# A two-helix minibinder against an Arachidicoccus soli DUF4878 protein

The starting design was a 69-residue minibinder with two helices, both lying against the DUF4878 domain-containing protein from Arachidicoccus soli.

Target sequence: MCTFSNIQSFLKLSRKNISFLLTIAQGQTVLLLKAGISLFYSLEKAFKTLIMKKYLYICLSLFLMTSCGSDHYPSAENGLVASQYFVDACLKGDFKRAEFYILPDTANQQQLNRLKENYYKNSSDQRVEYRSANIIIEQDSVVNTNTEIITYKNSYDKIEHKLKATNKNGSWKIDVKYNENDKM

Starting binder: DSLEDLFKRYYQTRANIEDKKDKFDEAEQKVAEEGPSEESFEEINRLTKLITKFLIMAVKLMIKILAAL

Predicted starting complex, target first:
């Protein structure tokens, strides 16, 4: 029968072995990630080559499509995409588009109206900066199959925000009440 | 989605990949200089998951852009 000291020594050694194995497993995952990044850069090079071959047709098409107004917004397939669509719409001052991506309740509509009011309290120069800002995703926390918490900031003011994205029947929507913040 | 919107989404995704790759490289350098810690292990894990999501998004956007051409 092992003494308490022998049991504690064995448990320490077992924890050390488990920690070592987790470090090795992380190393394998990191190598796969680096290989995936290399493959992505190769795919991007091919993608750019294909785009350049079609450059003339794209330019002509853009001239012909200058007046296209579409009322059909794409549905978001996950919380990260929904958050990017929502935040991009808010940064551009397109609150009609932003409304499409929020949960359809009165409280969320009122919070969106507050965001809209605060957006127009900014100076003209500030609004230009917000429209040009990139959306930087700091974290995407999956709470369950129907809920994600996205942490982001924009590249202009760099203020951190959190959004709760909820899956409603295959269409992801934002609960803006989760973070009662007046800025995007 | 308009082609302009798809390209904007692609370039935003690309920017996030580069930002998180830079942070990933910093985390790896810190481990090399200071040794592994629970904090560094969790940060590398977090960044790995996030970069993977962005890589998948970027590829899906490339496919959508090519289909729209």
């Amino acid at each position: 029968m092992c003494t308490f000291s022998n049991i504690q020594s064995f448990l320490k050694l077992s924890r050390k072995n488990i920690s070592f194995l987790l470090t090795i497993a992380q190393g394998q995952t990191v190598l796969l990630l680096k290989a995936g990044i290399s493959l992505f850069y190769s795919l991007e090079k091919a993608f750019k080559t294909l785009i350049m071959k079609k450059y003339l047709y794209i330019c002509l098409s853009l001239f012909l499509m200058t007046s296209c107004g579409s009322d059909h917004y794409p549905s978001a397939e996950n919380g990260l995409v929904a958050s990017q669509y929502f935040v991009d719409a808010c940064l551009k001052g397109d609150f009609k588009r932003a409304e499409f991506y929020i949960l359809p309740d009165t409280a969320n509509q009122q919070q969106l109206n507050r965001l809209k009011e605060n957006y127009y309290k900014n100076s003209s120069d500030q609004r230009v900066e917000y429209r040009s800002a990139n959306i930087i995703i700091e974290q995407d926390s999956v709470v369950n199959t129907n809920t994600e918490i996205i942490t982001y900031k924009n590249s202009y003011d760099k203020i951190e925000h959190k959004l709760k994205a909820t899956n409603k029947n295959g269409s992801w929507k934002i609960d803006v009440k989760y973070n009662e913040n007046d800025k995007m | 989605d308009s082609l302009e919107d798809l390209f904007k989404r692609y370039y935003q995704t690309r920017a996030n990949i580069e930002d998180k790759k830079d942070k990933f490289d910093e985390a790896e350098q810190k481990v090399a200089e200071e040794g592994p810690s629970e904090e560094s292990f969790e940060e590398i894990n977090r960044l790995t998951k996030l970069i993977t999501k962005f890589l998948i998004m970027a590829v899906k956007l490339m496919i959508k852009i090519l289909a729209a051409l």

Binder helix 2 laid mostly nonpolar side chains along the target's Leu33, Ile37, Phe40 and Phe47, and also reached its Leu80 and Asp140. Helix 1 supplied salt bridges and hydrogen bonds, some to the backbone of a target strand at Ile135 and Ile137. All structures and binding effects here are model predictions, not experimental findings.

Each mutant was compared with the template, the best design up to that point. Residues belong to the binder unless marked as the target's.

## Helix 2 and the target's strands

The first mutant changed threonine 48 to valine, and predicted binding stayed about level with the template. Both side chains rested on target Leu33. They are similar in shape, so the hydroxyl apparently mattered little.

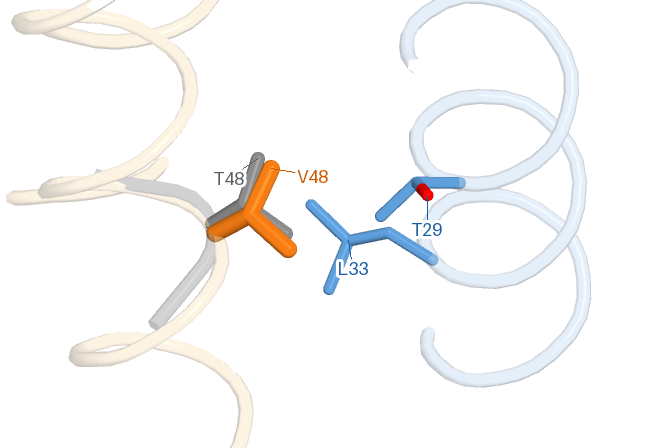
Threonine 48 to valine beside target Thr29 and Leu33, with the old side chain gray, the new one orange and target residues blue. Here and below, any dashes link polar atoms that lie close in one sampled model; the discussion ignores those that don't recur across predictions.

The sequence containing aspartate 19 to asparagine, lysine 53 to glutamine and leucine 69 to isoleucine was predicted to bind about as tightly as the template. Asn19 removed a negative charge near target Glu138, while Gln53 traded the salt bridge to target Asp140 for a hydrogen bond. Ile69 kept target Ile51 and Lys54 but lost target Ile58. Gains and losses may have cancelled.

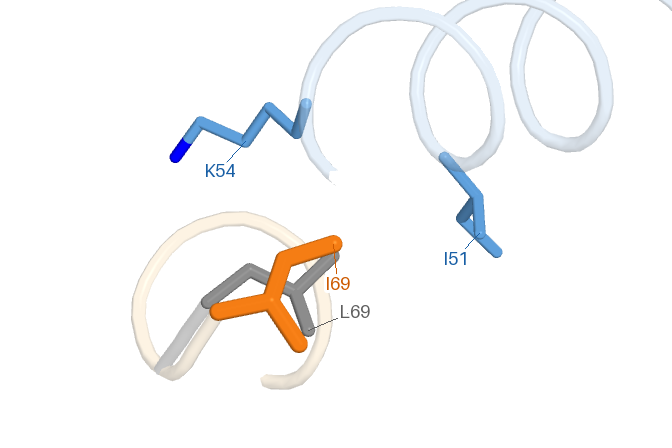
Leucine 69 to isoleucine near target Ile51 and Lys54, with the old binder laid onto the new pose.

Introduced together, arginine 46 to glutamate and leucine 66 to isoleucine left modelled affinity essentially conserved. Glu46 gave up arginine's hydrogen bond to the backbone of target Glu138, suggesting that bond was dispensable. Ile66 covered target Phe47 and Leu50 as leucine had.

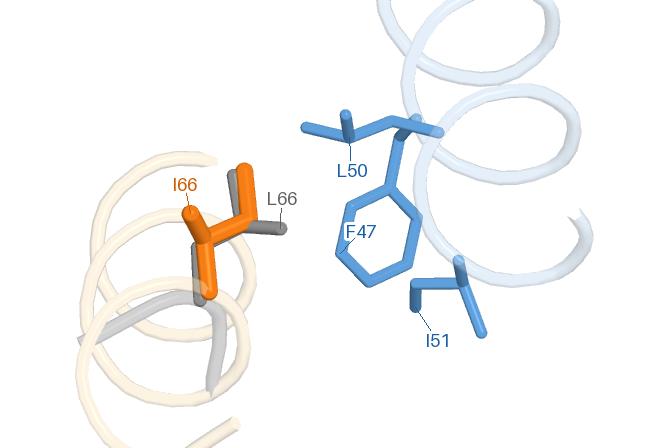
Leucine 66 to isoleucine beside target Phe47, Leu50 and Ile51.

With asparagine 16 to glutamate and valine 59 to isoleucine, predicted binding persisted largely unchanged. Asn16 had hydrogen-bonded to the backbone of target Ile135 and Ile137. Glu16, whose carboxylate can only accept hydrogen bonds, kept just the link to target Ile137 but also lay against the strand. Ile59 stayed on target Phe40. The starting design remained the template.

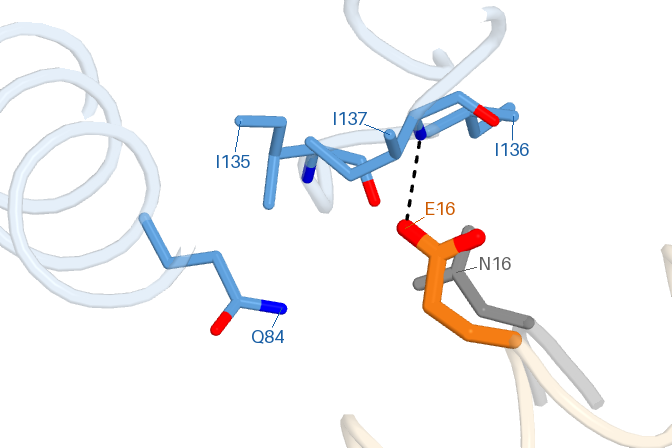
Asparagine 16 to glutamate near target Gln84, Ile135, Ile136 and Ile137.

## The N-terminus and the charged contacts

The mutant carrying aspartate 1 to glutamate was predicted to bind more tightly, and became the template. Either residue touched target Pro74 and hydrogen-bonded to target Tyr85. The gains lay further along: Asp5 paired with target Arg97, Arg9 met target Val81, and Gln12 bonded to the backbone of target Ile135. The longer side chain may have let helix 1 settle differently.

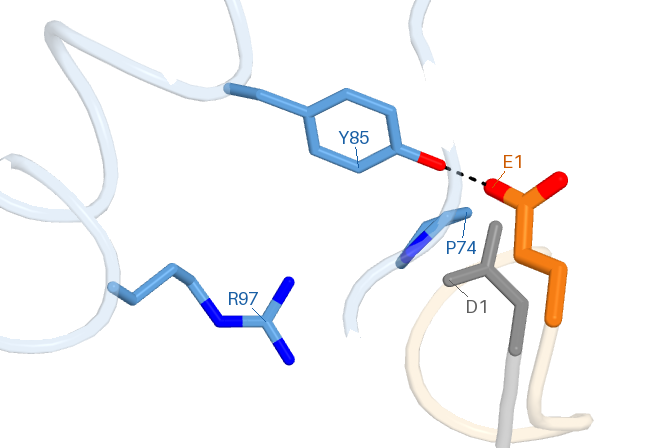
Aspartate 1 to glutamate with target Pro74, Tyr85 and Arg97.

Combining isoleucine 44 to leucine, arginine 46 to alanine and lysine 53 to glutamate gave a severely compromised modelled affinity. Leu44 only grazed target Gln26, Ala46 lost arginine's contacts, and Glu53 replaced the salt bridge to target Asp140 with like charges side by side. The recent helix 1 gains also vanished. Since earlier mutants had tolerated Glu46 and Gln53, repulsion was a plausible culprit, though it was not isolated.

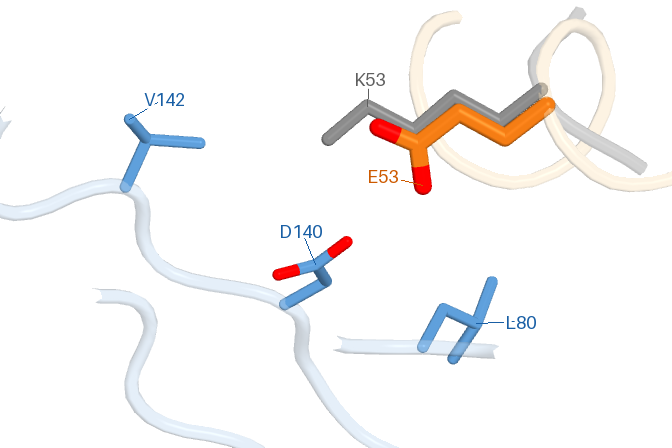
Lysine 53 to glutamate near target Leu80, Asp140 and Val142.

On swapping arginine 14 to isoleucine, predicted binding deteriorated. Arginine had lain across target Phe40 and Tyr41 and formed a salt bridge with target Glu44, whereas isoleucine reached only the phenylalanine. Hydrogen bonds from Tyr10 to target Glu44 and from Glu18 to target Tyr41 went too, so arginine's length and charge probably supported a small polar network.

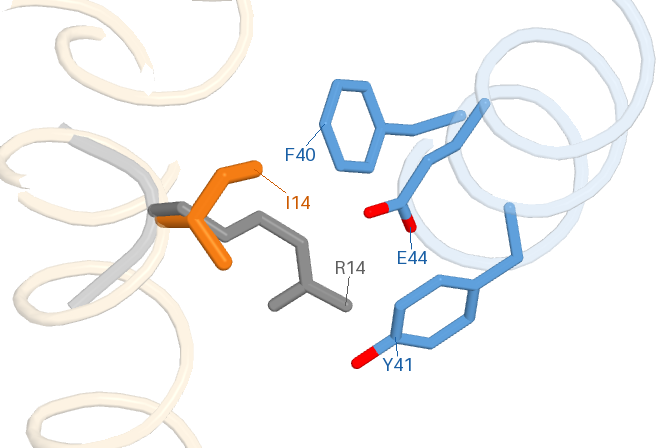
Arginine 14 to isoleucine against target Phe40, Tyr41 and Glu44.

## Around target Phe40 and Phe47

The sequence containing valine 59 to glutamine and methionine 62 to phenylalanine was predicted to bind more loosely. Polar Gln59 made no lasting contact where valine had touched target Phe40. Flexible Met62 had spanned target Phe40, Leu43 and Phe47, but the rigid ring lay toward target Phe47 and Ile51. Both swaps thus uncovered target Phe40, a likely cost.

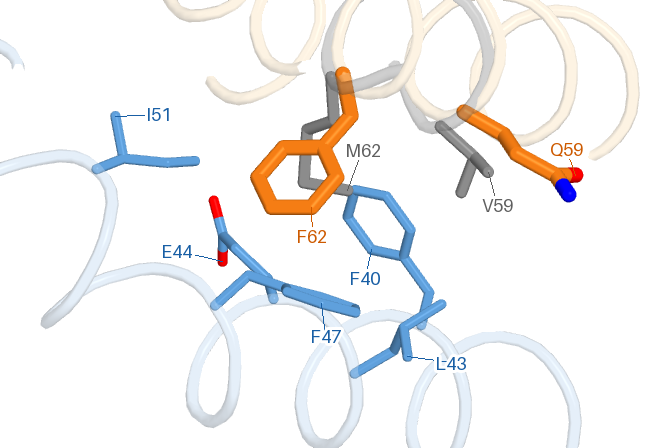
Methionine 62 to phenylalanine and valine 59 to glutamine near target Phe40, Leu43, Phe47 and Ile51.

Introduced together, lysine 23 to leucine, asparagine 45 to lysine and isoleucine 65 to methionine lowered the expected affinity. Leu23 forfeited a salt bridge to target Glu138, and Lys45 lost a hydrogen bond to target Gln26. Met65 stayed on target Phe47, although Tyr10 came off that ring. The lost polar contacts may explain the decline, but no single swap could be blamed.

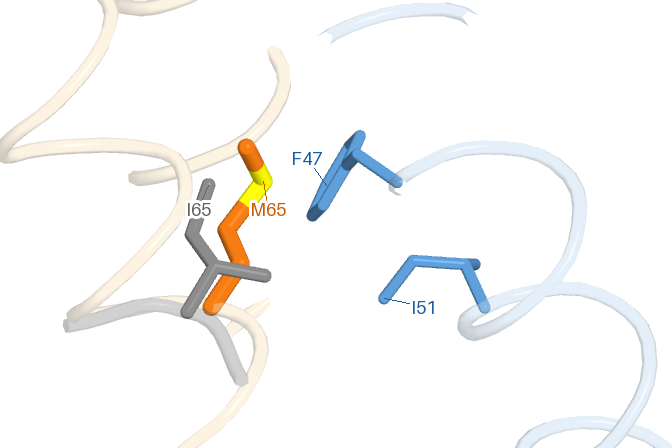
Isoleucine 65 to methionine beside target Phe47 and Ile51.

With glutamine 12 to glutamate and isoleucine 51 to threonine, predicted binding weakened. Glu12 kept the backbone bond to target Ile135, and Thr51 still touched target Leu33 and Ile37, so the direct contacts explained little. A smaller, polar residue may have suited that greasy patch poorly, and Asp5 also lost its salt bridge to target Arg97.

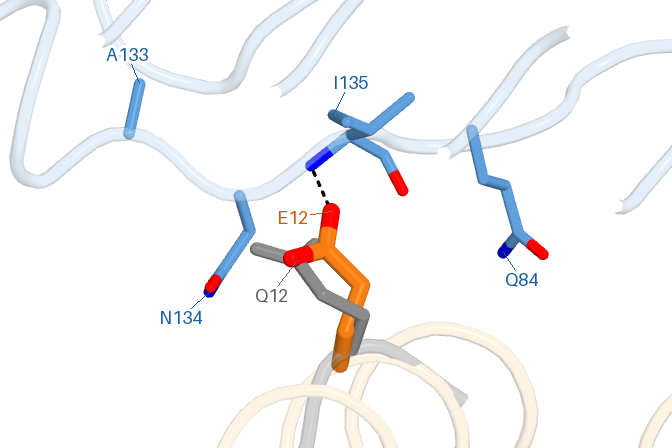
Glutamine 12 to glutamate near target Gln84, Ala133, Asn134 and Ile135.

The mutant carrying alanine 58 to asparagine was predicted to bind with roughly unchanged tightness. Like alanine, Asn58 sat against target Phe40. Val59 lost that ring and Arg14 lost target Tyr41, while Thr13 gained a hydrogen bond to target Gln84.

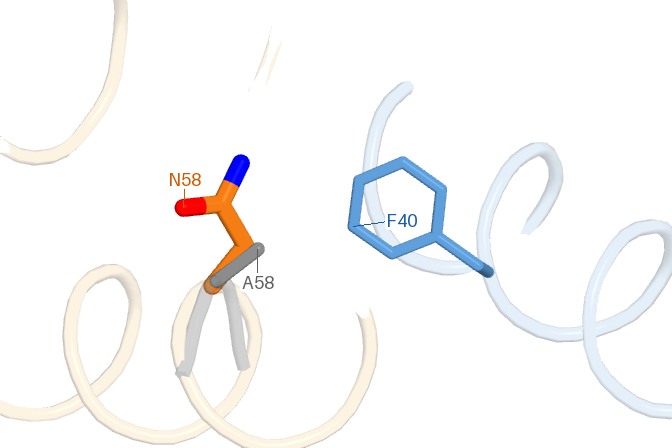
Alanine 58 to asparagine against target Phe40.

At the same position, alanine 58 to leucine gave a reduced modelled affinity. Leucine also touched target Phe40, with the same losses at Val59 and Arg14, but this time Ile17 left the ring as well. The site seemed to have room for asparagine, while bulkier leucine crowded its neighbours.

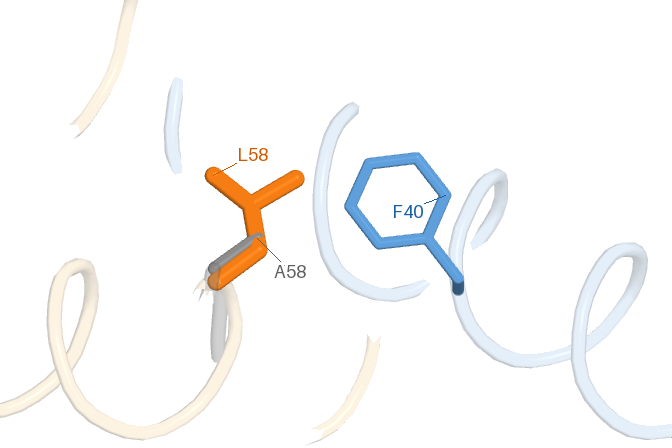
Alanine 58 to leucine against target Phe40.

## The helix 1 face and the flanks of helix 2

With arginine 9 to methionine, glutamine 12 to methionine and phenylalanine 41 to arginine, predicted binding improved, and all three swaps entered the template. Met9 gave up a salt bridge to target Glu77 but lay across target Val81, Gln84 and Tyr85. Met12 left the strand for target Gln84 and Asp88. Arg41 lost phenylalanine's contact with target Leu22 while holding target Gln26. Flexible nonpolar cover around target Gln84 may have helped, though the swaps were not separated.

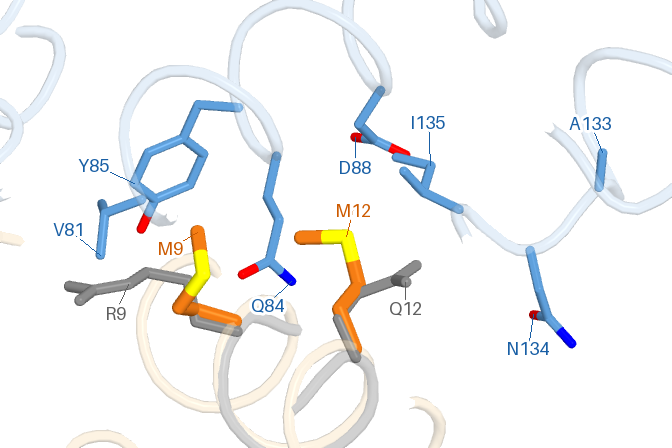
Arginine 9 to methionine and glutamine 12 to methionine near target Val81, Gln84, Tyr85, Asp88 and Ile135.

The sequence containing leucine 50 to histidine was predicted to bind less tightly. Leucine had only brushed the target from Ile137 to Asp140. Histidine leaned on target Gln139, apparently displacing Arg46, and the salt bridge from Lys20 to target Glu138 disappeared. Other mutants had tolerated each loss, leaving the cause uncertain.

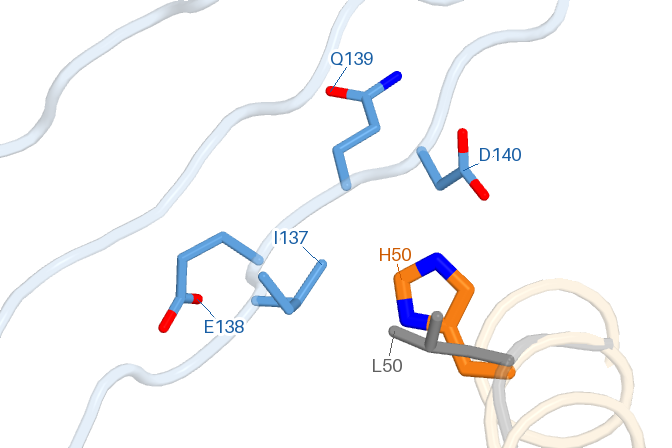
Leucine 50 to histidine beside target Ile137, Glu138, Gln139 and Asp140.

Introduced alone, leucine 55 to methionine roughly conserved the computed affinity and was not kept. Methionine retained target Ile37 and Phe40 and extended to target Leu21 and Gly36. Losses elsewhere, including Met9 against target Val81, may have offset the wider reach.

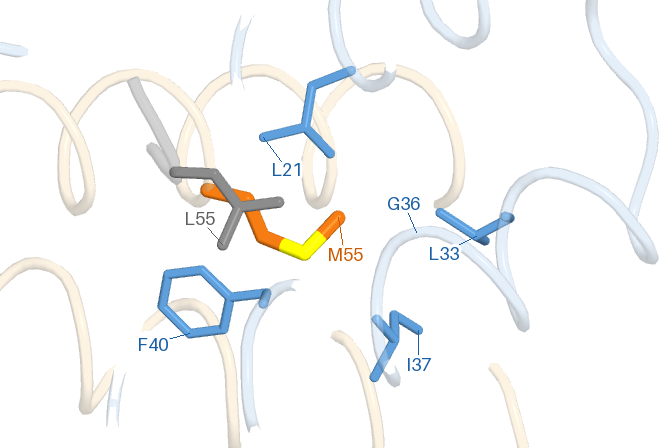
Leucine 55 to methionine among target Leu21, Leu33, Gly36, Ile37 and Phe40.

With alanine 15 to isoleucine and phenylalanine 24 to leucine, predicted binding improved greatly, and this mutant became the template. Ile15 reached target Asn134, where alanine had made no stable contact. Leu24 only skimmed target Val30 and Leu33, on which phenylalanine had rested, and Pro36 now met target Thr23. The smaller residue may have allowed better seating, but the contacts neither explained so large a gain nor assigned it to one swap.

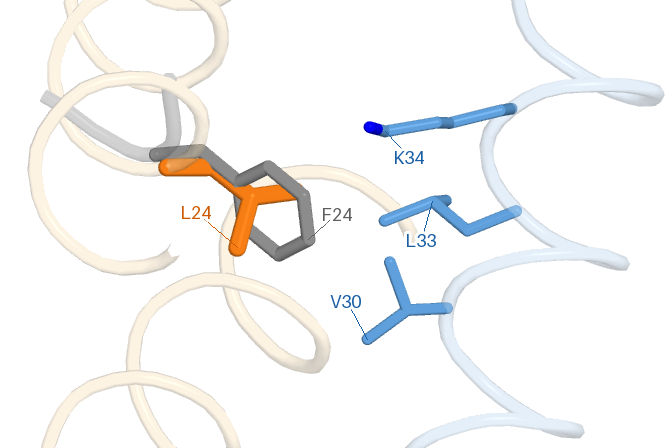
Phenylalanine 24 to leucine beside target Val30, Leu33 and Lys34.

The sequence containing methionine 9 to aspartate, glutamate 18 to tyrosine and arginine 41 to phenylalanine was predicted to bind far more loosely. Asp9 hydrogen-bonded to target Tyr85 but uncovered target Val81 and Gln84, and Asp5 lost its hold on the target. Tyr18 exchanged a hydrogen bond to target Tyr41 for one to target Glu44. Phe41 lacked the bond that arginine had by then formed with target Ser19. Since earlier templates had carried Phe41, the helix 1 swaps were the likelier cause.

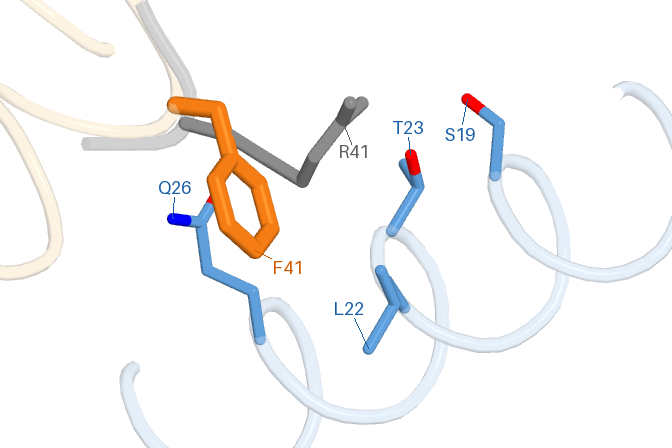
Arginine 41 to phenylalanine near target Ser19, Leu22, Thr23 and Gln26.

## What the target wants

The best design carried Glu1, Met9, Met12, Ile15, Leu24 and Arg41. It was predicted to bind far better than the start, with a confidently modelled interface.

Final binder: ESLEDLFKMYYMTRINIEDKKDKLDEAEQKVAEEGPSEESREEINRLTKLITKFLIMAVKLMIKILAAL

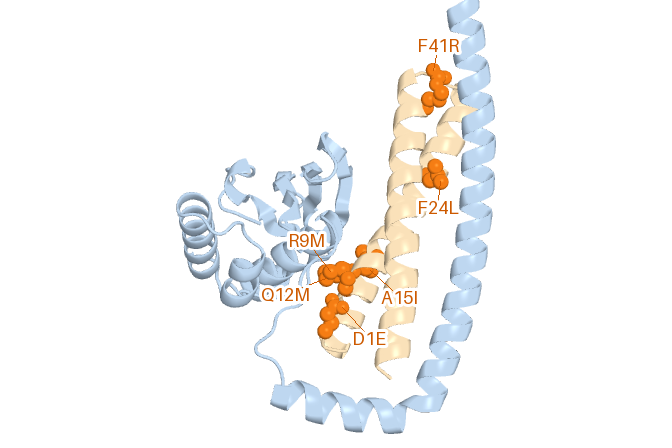
The final complex, with the target pale blue, the binder pale orange and side chains that differ from the start as orange spheres.

The predictions favored nonpolar cover of target Leu33, Ile37, Phe40 and Phe47 by binder positions 17, 51, 55, 59, 62, 65 and 66, with a small residue at 58. Conservative swaps at 48, 55, 59 and 66 were tolerated. Around that core they favored Arg14 against target Glu44 and Glu1 by target Pro74, and the best design kept Lys23 and Lys53 opposite target Glu138 and Asp140. Met9 and Met12 over target Gln84, Ile15 by target Asn134, Leu24 and Arg41 were supported only in combination.

The clearest things to avoid, according to the predictions, were isoleucine at 14, leucine at 58 and histidine at 50. Mixed mutants also cast suspicion on acidic residues at 9, 12 and 53, polar ones at 51 and 59, aromatic rings at 18 and 62, and loss of the polar contacts at 23 and 45.